A phenylalanine near the C-terminus of a bacterial DUF1456 domain-containing protein marks the site considered here, where it joins an isoleucine, a leucine and neighbouring tyrosines in a hydrophobic patch bordered by acidic residues. The binder is a nanobody. All complex structures are predicted, and effects on binding are computed from them rather than measured.

Target sequence: MKTNDILYKTSKALGLSEAEILEAYTLEGYEMDPKHLEALLKKRVDKDFVLCSYEELGMFLDGLVTLKRGPSPKKPGDDEAVELTNNLILKKLRIALELKEPETEIIFGLGDVTLSKQELKSLFRKEGHKNFKTCSDELLIAFLDGLDEFYYTGEEV

Starting nanobody: QVQLQESGGGLVQPGGSLRLSCAASGSIDSIRHEGWYRQVPGKERELVATIRRNDKGVFADSARGRFTISRGNAKNTVYLQMNNLKPEDTAVYYCWSISREGPIDLTWGQGTQVTVSS

Predicted complex (target, then binder):
């Protein structure tokens, strides 16, 4: 459910076609079945809904980095077997989209959250740092909503 | 390319009001988002206001309830209405825009000074 929402909102915000989502998985060495992907993108109330695993979400995000940036020697979280936290999700998206600090600040604002510069930096600090800030689910949703507004082209409205 | 020009700054007493204007020129059809930030000399900039599609404004806590943001009828102007001004509002105010002609391009204006002083 949360994982499905992140997959869907990210894909919608970036205007990704089904083919581009599948390409992200292929770039990570995973052959995603198009019918399975369609099920991952359904709403929870749909009879064909399938829960997206954190592994499936992680592969999508890593594939998105490669799709947008090209091959890279390291991705966020490669150094150890860590959970796919909201902070790591933010980090992967920032890298994939080459978002600088001003753009990231504006994206949060478009999602109805105004962060101080210190708060923004704290979201991207290494876990365990004294100033580390945990990204809540609400804060991540605000970022994804802001991302949808940020990349809005006018075609849907 | 987009160019931005701020106006409307000045000296005002505490409790007063100012209306800042941001005029955009050039490739204005490529503009997707606009807003304001401010900077006190020697300090980091603060994002003050963002205007969303459908003209809803989002504001920093320090500005919420006192400031409003709007677009002009001509679509090339954004206004920041600042009411009940306080000395801590003293800063250079910059408008910004996000345009998309390909890559995302964040543009800043030249700035306009707002001074709130007795």
């Amino acid at each position: 459910m949360k994982t499905n929402d992140i997959l869907y909102k990210t894909s919608k915000a970036l205007g990704l076609s089904e083919a581009e989502i599948l390409e992200a998985y292929t770039l990570e060495g995973y052959e995603m079945d198009p019918k399975h992907l369609e099920a991952l993108l359904k709403k929870r109330v749909d009879k064909d809904f399938v829960l997206c695993s954190y592994e499936e979400l992680g592969m999508f995000l890593d594939g998105l980095v490669t799709l947008k940036r090209g091959p890279s020697p390291k991705k966020p979280g490669d150094d150890e077997a860590v959970e796919l936290t909201n902070n790591l999700i933010l980090k992967k998206l920032r890298i994939a989209l080459e978002l600088k600090e001003p753009e990231t600040e504006i994206i949060f604002g478009l999602g109805d959250v105004t962060l101080s510069k210190q708060e923004l930096k704290s979201l991207f600090r290494k876990e365990g740092h004294k100033n580390f800030k945990t990204c809540s689910d609400e804060l991540l949703i605000a970022f994804l909503d802001g991302l949808d507004e940020f990349y809005y082209t006018g075609e849907e409205v | 390319q987009v160019q931005l020009q701020e106006s409307g700054g000045g000296l005002v007493q505490p409790g007063g009001s100012l209306r800042l204007s941001c005029a955009a020129s050039g490739s204005i059809d490529s503009i997707r988002h606009e807003g304001w930030y401010r900077q006190v000399p020697g300090k980091e900039r603060e994002l003050v206001a963002t205007i969303r599609r459908n003209d809803k404004g989002v504001f920093a806590d320090s500005a919420r309830g006192r400031f409003t943001i709007s677009r002009g009828n001509a679509k090339n102007t954004v206004y920041l209405q600042m009411n009940n001004l306080k000395p801590e509002d003293t800063a250079v105010y910059y408008c910004w825009s996000i345009s998309r002609e390909g890559p995302i391009d964040l543009t800043w204006g030249q700035g306009t000074q707002v001074t709130v002083s007795s």

Numbering runs sequentially along each chain and follows no antibody scheme. In the starting design, which is the first lead, CDR3 covers target I106, F150 and Y151, while CDR2 pairs with target D112 and E149.

The first candidate carries I51→Y in CDR2 and ranks worse than the starting design. The isoleucine only grazes target L110, and the tyrosine finds no lasting contact. Nearby, binder R53 loses its salt bridge, backbone hydrogen bond and packing with target E149, which suggests that the bulky ring disturbs the loop.

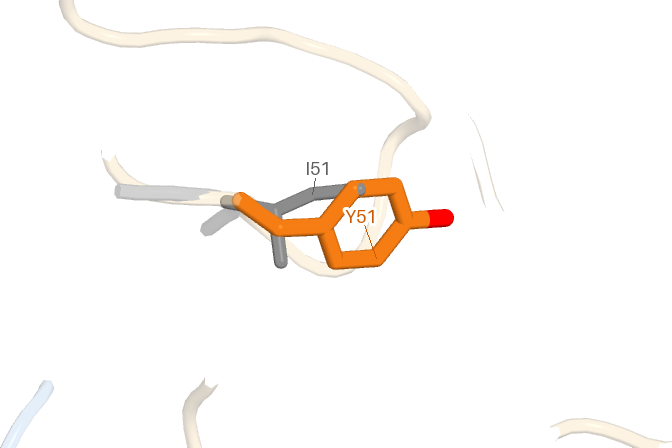
Close-up of I51→Y, with the old side chain gray and the new one orange; target residues, blue in these views, are too distant to be drawn here. Only one of the repeated predictions is pictured each time, with dashes for its possible hydrogen bonds; the description keeps to bonds found in a majority of the models.

R52→K, at the next CDR2 position, is predicted to be advantageous. Both side chains form a salt bridge with target D112, but lysine also rests against target L110 and hydrogen-bonds to its backbone. Binder L47 trades target I106 for T114, and binder H33 loses its contacts with target F150. The compact ammonium group may fit this spot better than a broad guanidinium while supplying the same charge. This candidate becomes the current lead.

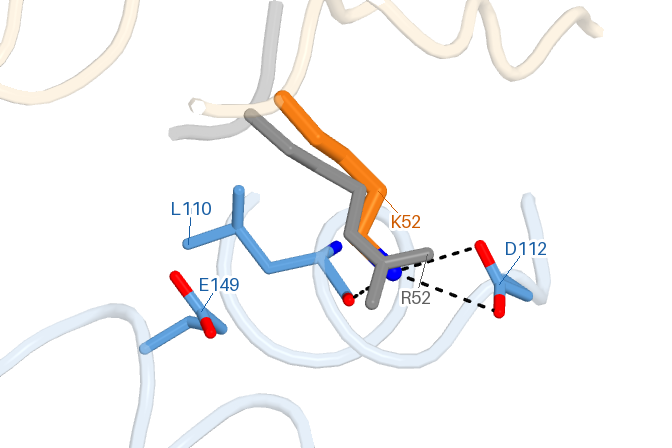
Binder R52→K with target L110, D112 and E149.

With W96→Y at the base of CDR3, the nanobody is more likely to bind, by the model. Tyrosine lies against target I106 as tryptophan does, and binder T50 and V58 gain packing on target G109. A smaller ring may let the nanobody settle closer to this helix, where the glycine leaves room for an approach. Y96 joins K52 in the current lead.

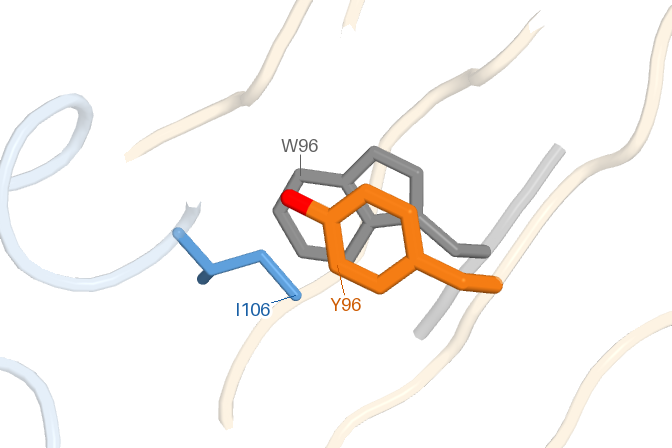
Binder W96→Y with target I106.

The candidate bearing K52→Y in CDR2 ranks far worse. The complex can no longer be placed with confidence, so no contacts can be assigned to the tyrosine. A plausible cause is that a rigid, neutral ring neither pairs with target D112 nor fits where lysine meets the backbone of target L110. K52 stays.

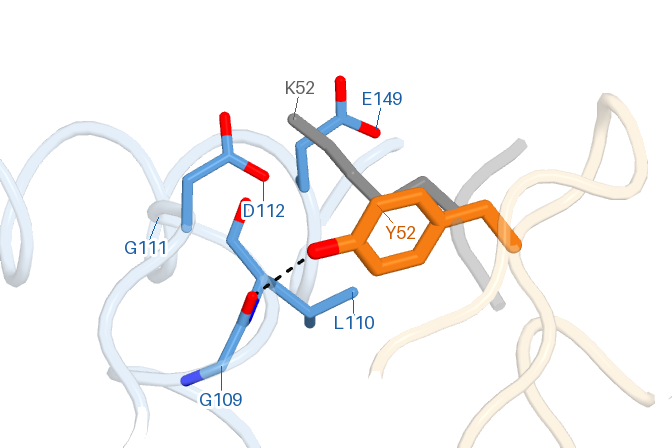
Binder K52→Y with target G109, L110, G111, D112 and E149.

R53→S, also in CDR2, is predicted to be tolerated, with no clear gain. Arginine's salt bridge to target E149 and its packing on E149 and Y152 disappear, but serine keeps the backbone hydrogen bond to E149 and adds one through its hydroxyl. Hydrogen bonding thus seems sufficient here without a positive charge. The current lead keeps R53.

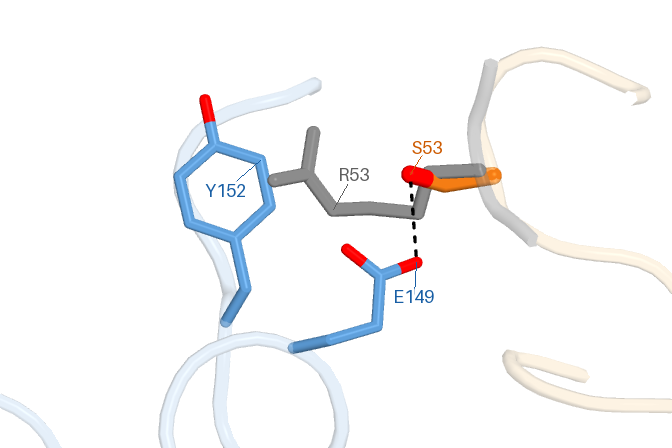
Binder R53→S with target E149 and Y152.

In CDR3, I98→W is expected to hurt. Isoleucine spans target I106 and F150, whereas tryptophan leaves I106 to lie on F150 and Y151. Binder I104 loses target F150, and binder T50 and V58 lose packing on target G109 and D112, respectively. The indole probably crowds the patch and shifts the interface, and gains elsewhere, including a salt bridge from binder D105 to target K100, do not compensate.

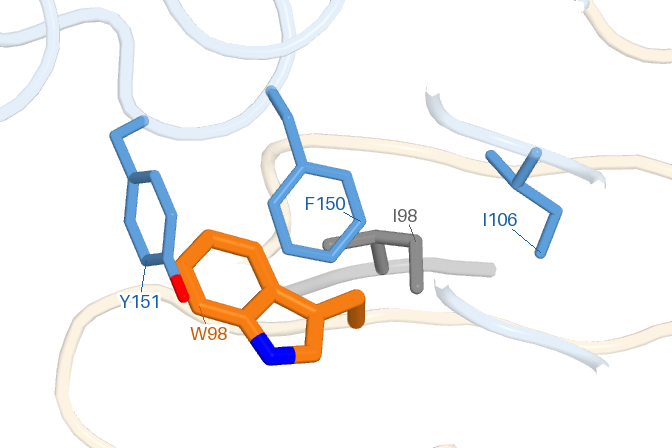
Binder I98→W with target I106, F150 and Y151.

Y96→F removes a hydroxyl from CDR3, and the result is expected to be a weaker binder than the current lead. The ring still meets target I106, but binder T50 moves from target G109 to L110, binder R100 leaves target T153, and binder R53 gains a salt bridge to target E156. Since tyrosine outranks both tryptophan and phenylalanine, smaller size cannot be its whole advantage. The hydroxyl appears to matter, although the contacts of this residue do not show why.

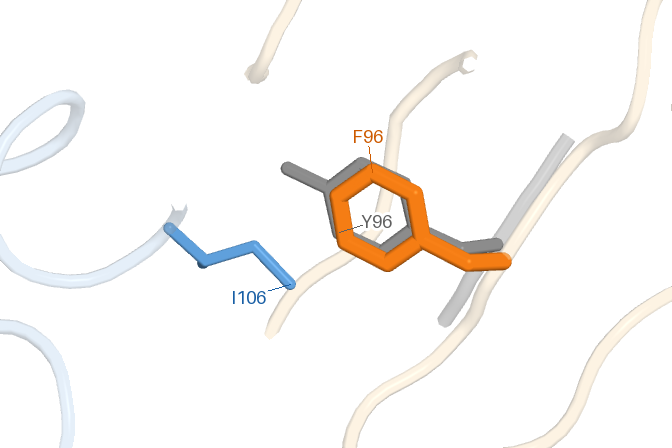
Binder Y96→F with target I106.

The ranking hardly moves with K56→S in CDR2. Lysine forms a salt bridge with target D112, while serine makes no stable contact, and binder K52 also loses its hydrogen bond to the backbone of target L110. K52 still pairs with D112, which may make a second positive partner dispensable. The substitution is not carried forward.

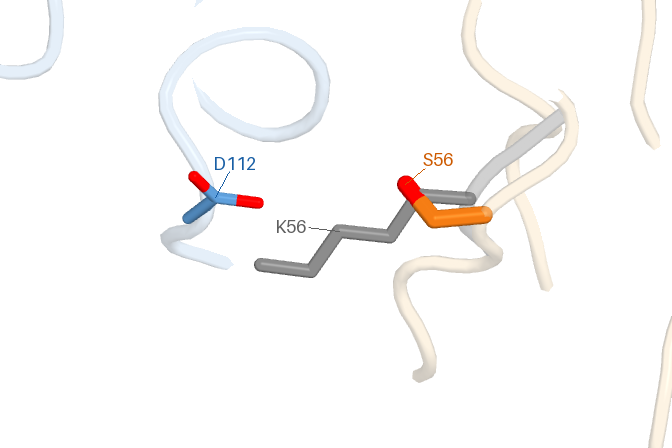
Binder K56→S with target D112.

I104→Y in CDR3 is expected neither to help nor to hurt. Isoleucine sits against target F150 and Y151, but tyrosine only brushes target E103, and binder R100 loses its hold on target Y151 and T153. The contacts do not explain why these losses cost so little. I104 remains in the current lead.

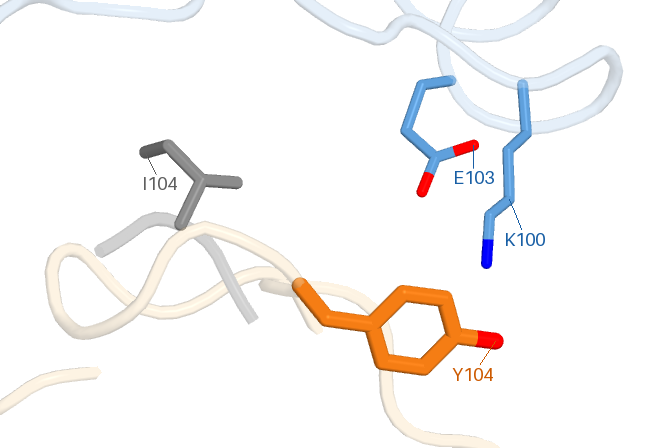
Binder I104→Y with target K100 and E103, the old binder superimposed on the new pose.

A candidate with R32→M in CDR1 ranks about level with the current lead. Arginine just reaches target Y152 and T153, whereas the flexible, nonpolar methionine packs against Y151 and T153. Binder R100 meanwhile loses its hydrogen bond to the backbone of target Y151, so gain and loss may cancel. R32 is retained.

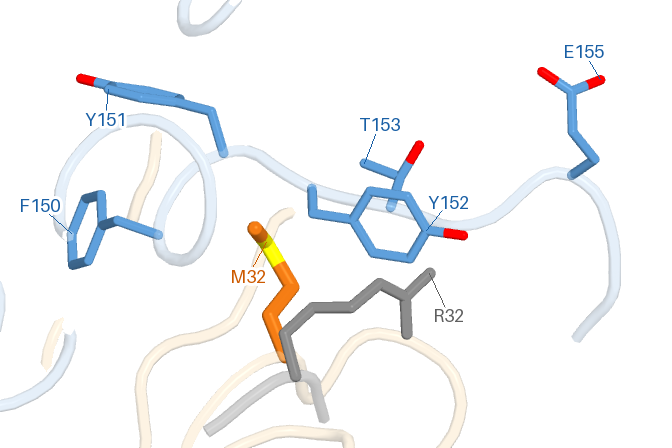
Binder R32→M with target F150, Y151, Y152, T153 and E155.

By the model, F59→H in CDR2 leaves the nanobody about as likely to bind. Either residue hydrogen-bonds to target T114 through its own backbone, an interaction that should depend little on which ring is attached. Binder V58 loses its packing on target G109 at no evident cost, and the current lead is unchanged.

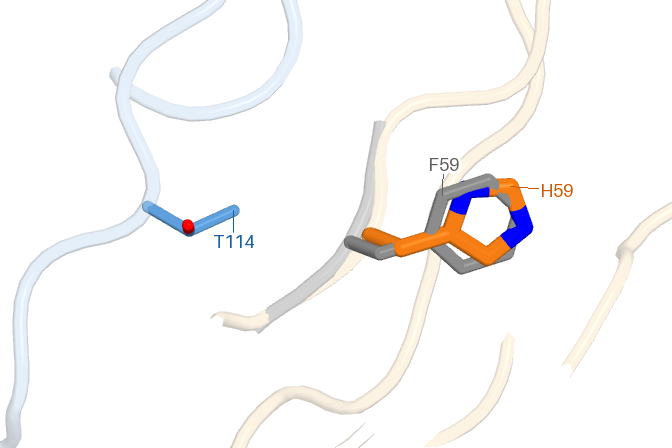
Binder F59→H with target T114.

Shortening a CDR3 side chain by I98→V is predicted to be neutral. Valine keeps the contact with target F150 but no longer reaches target I106. A branched aliphatic group one carbon smaller apparently still fills enough of the space, though it does not displace isoleucine from the current lead.

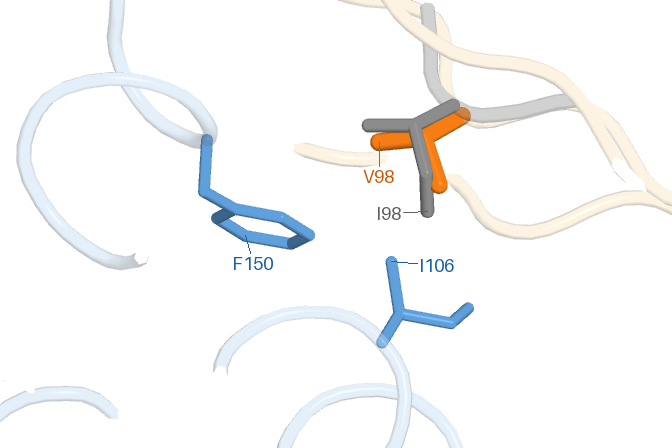
Binder I98→V with target I106 and F150.

I98→A, at the same position, ranks worse. Like valine, alanine touches target F150 and misses I106, but now binder K52 and R100 also lose their hydrogen bonds to the backbones of target L110 and Y151, despite some new packing elsewhere. Taken with the tryptophan and valine results, this suggests that a medium-sized side chain best supports the surrounding interface.

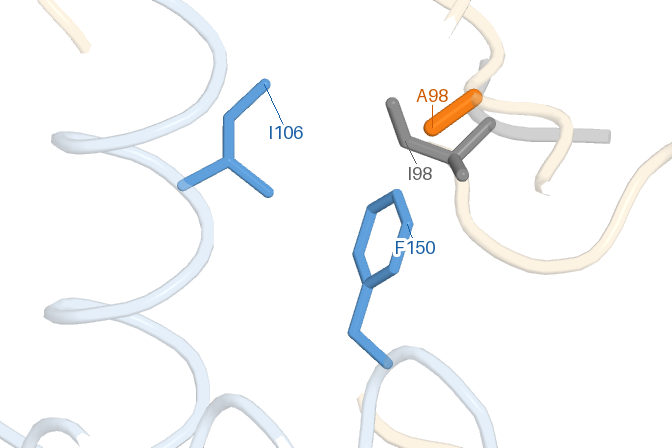
Binder I98→A with target I106 and F150.

K52→D reverses a charge in CDR2 and is predicted to be damaging. The salt bridge to target D112 is lost, together with the packing and hydrogen bond at target L110. Aspartate instead lies against target E149, where the neighbouring carboxylates probably repel each other.

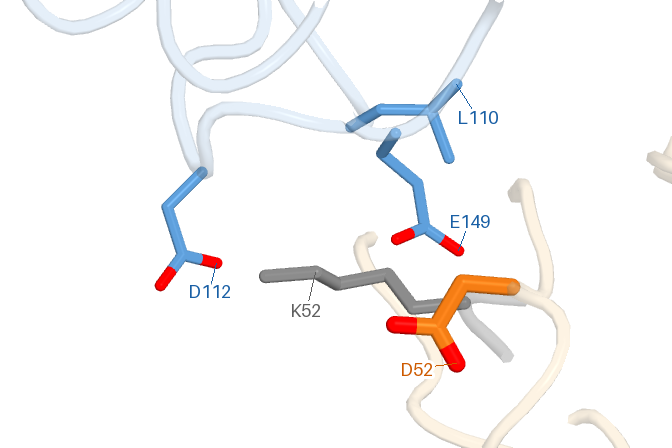
Binder K52→D with target L110, D112 and E149.

With K52→N, the nanobody is less likely to bind, by the model. Asparagine touches target E149 but reproduces none of lysine's contacts with L110 or D112. Binder K56 also loses its salt bridge to D112, and binder R100 leaves target T153. Because a neutral amide falls short too, avoiding repulsion seems insufficient, and the position appears to call for both reach and positive charge.

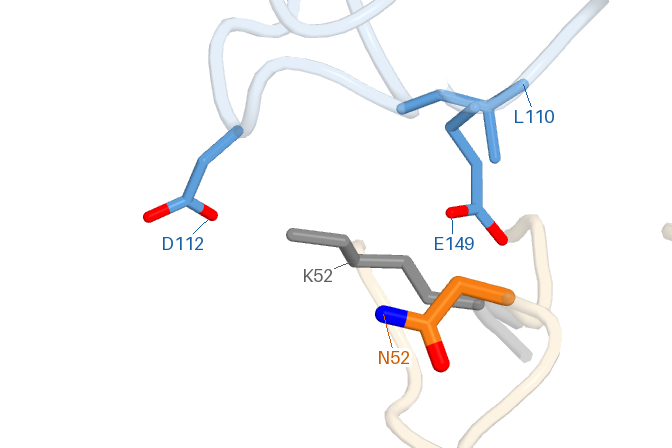
Binder K52→N with target L110, D112 and E149.

The CDR3 substitution R100→K makes little difference to the ranking. Arginine hydrogen-bonds to the backbone of target Y151 and leans on T153, while lysine only skims both residues. These contacts near the target's tail seem to contribute little, at least when the charge is preserved. The current lead keeps arginine.

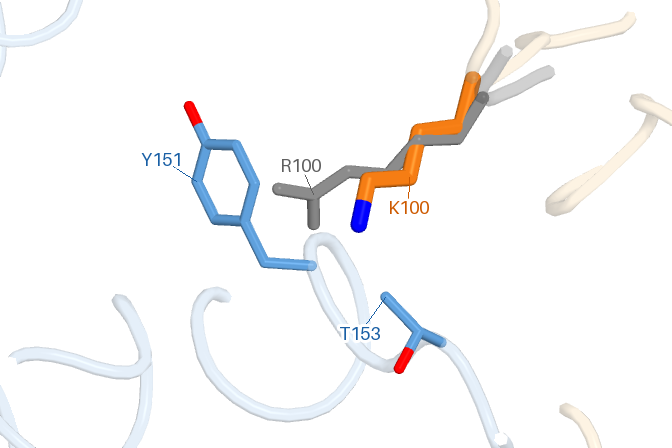
Binder R100→K with target Y151 and T153.

The candidate with L106→K, late in CDR3, is expected to be a much weaker binder. Leucine packs against target E103 and I106, and lysine exchanges that packing for a salt bridge to E103. Binder Y37, T50 and V58 lose packing on target E105, G109 and D112, respectively, while new contacts include a salt bridge from binder R53 to target D148. The added ion pairs probably cannot repay the cost of replacing nonpolar cover with a charge beside target I106.

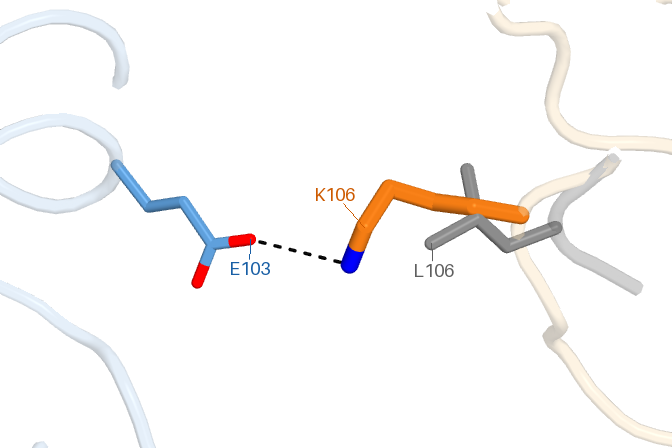
Binder L106→K with target E103, the old binder superimposed on the new pose.

R32→F in CDR1 ranks worse than the current lead. Arginine's glancing contacts with target Y152 and T153 vanish, and phenylalanine finds no steady partner. Binder R100 shifts away from target T153, packing on Y151 and hydrogen-bonding to the backbone of F150. Given that methionine is tolerated, this position may suit a flexible chain better than a rigid ring.

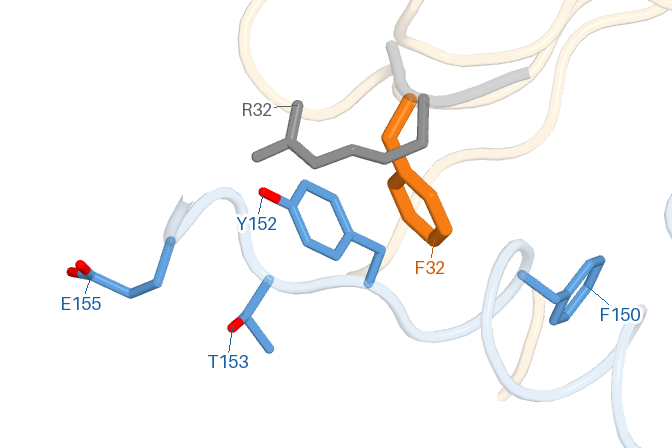
Binder R32→F with target F150, Y152, T153 and E155.

The best design overall carries R52→K and W96→Y. It ranks far better than the starting nanobody, and its interface is predicted with confidence.

Final nanobody: QVQLQESGGGLVQPGGSLRLSCAASGSIDSIRHEGWYRQVPGKERELVATIKRNDKGVFADSARGRFTISRGNAKNTVYLQMNNLKPEDTAVYYCYSISREGPIDLTWGQGTQVTVSS

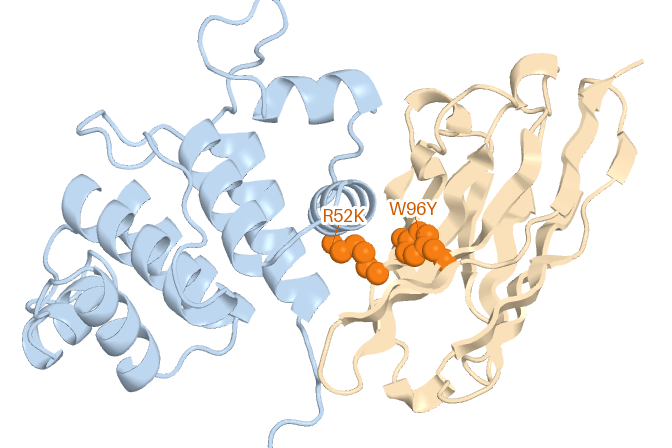
The whole final complex, with the target pale blue, the binder pale orange and the side chains that differ from the start shown as orange spheres.

The predictions favor a binder that covers the target's hydrophobic patch with well-sized side chains and meets its acidic border with a well-placed positive charge. Over target I106 and F150, this means tyrosine at binder position 96, isoleucine or valine at 98, and the nonpolar leucine at 106. At binder position 52, lysine is preferred, ahead of arginine, and engages both target D112 and the backbone of L110. Binder H33, on target L110, E149 and F150, and framework Y37, on target P102, E105 and I106, also form part of the modelled interface, but neither is varied here.

Binder positions 32, 53, 56, 59, 100 and 104 each accept a substitution with little predicted change, and at 53 and 59 the backbone hydrogen bonds to target E149 and T114 survive the exchange. The predictions disfavor neutral or acidic residues at binder position 52, especially tyrosine, as well as a very large or very small side chain at 98 and the aromatic rings tried at 32 and 51. They also strongly disfavor lysine at binder position 106, where nonpolar packing ranks well above a new salt bridge.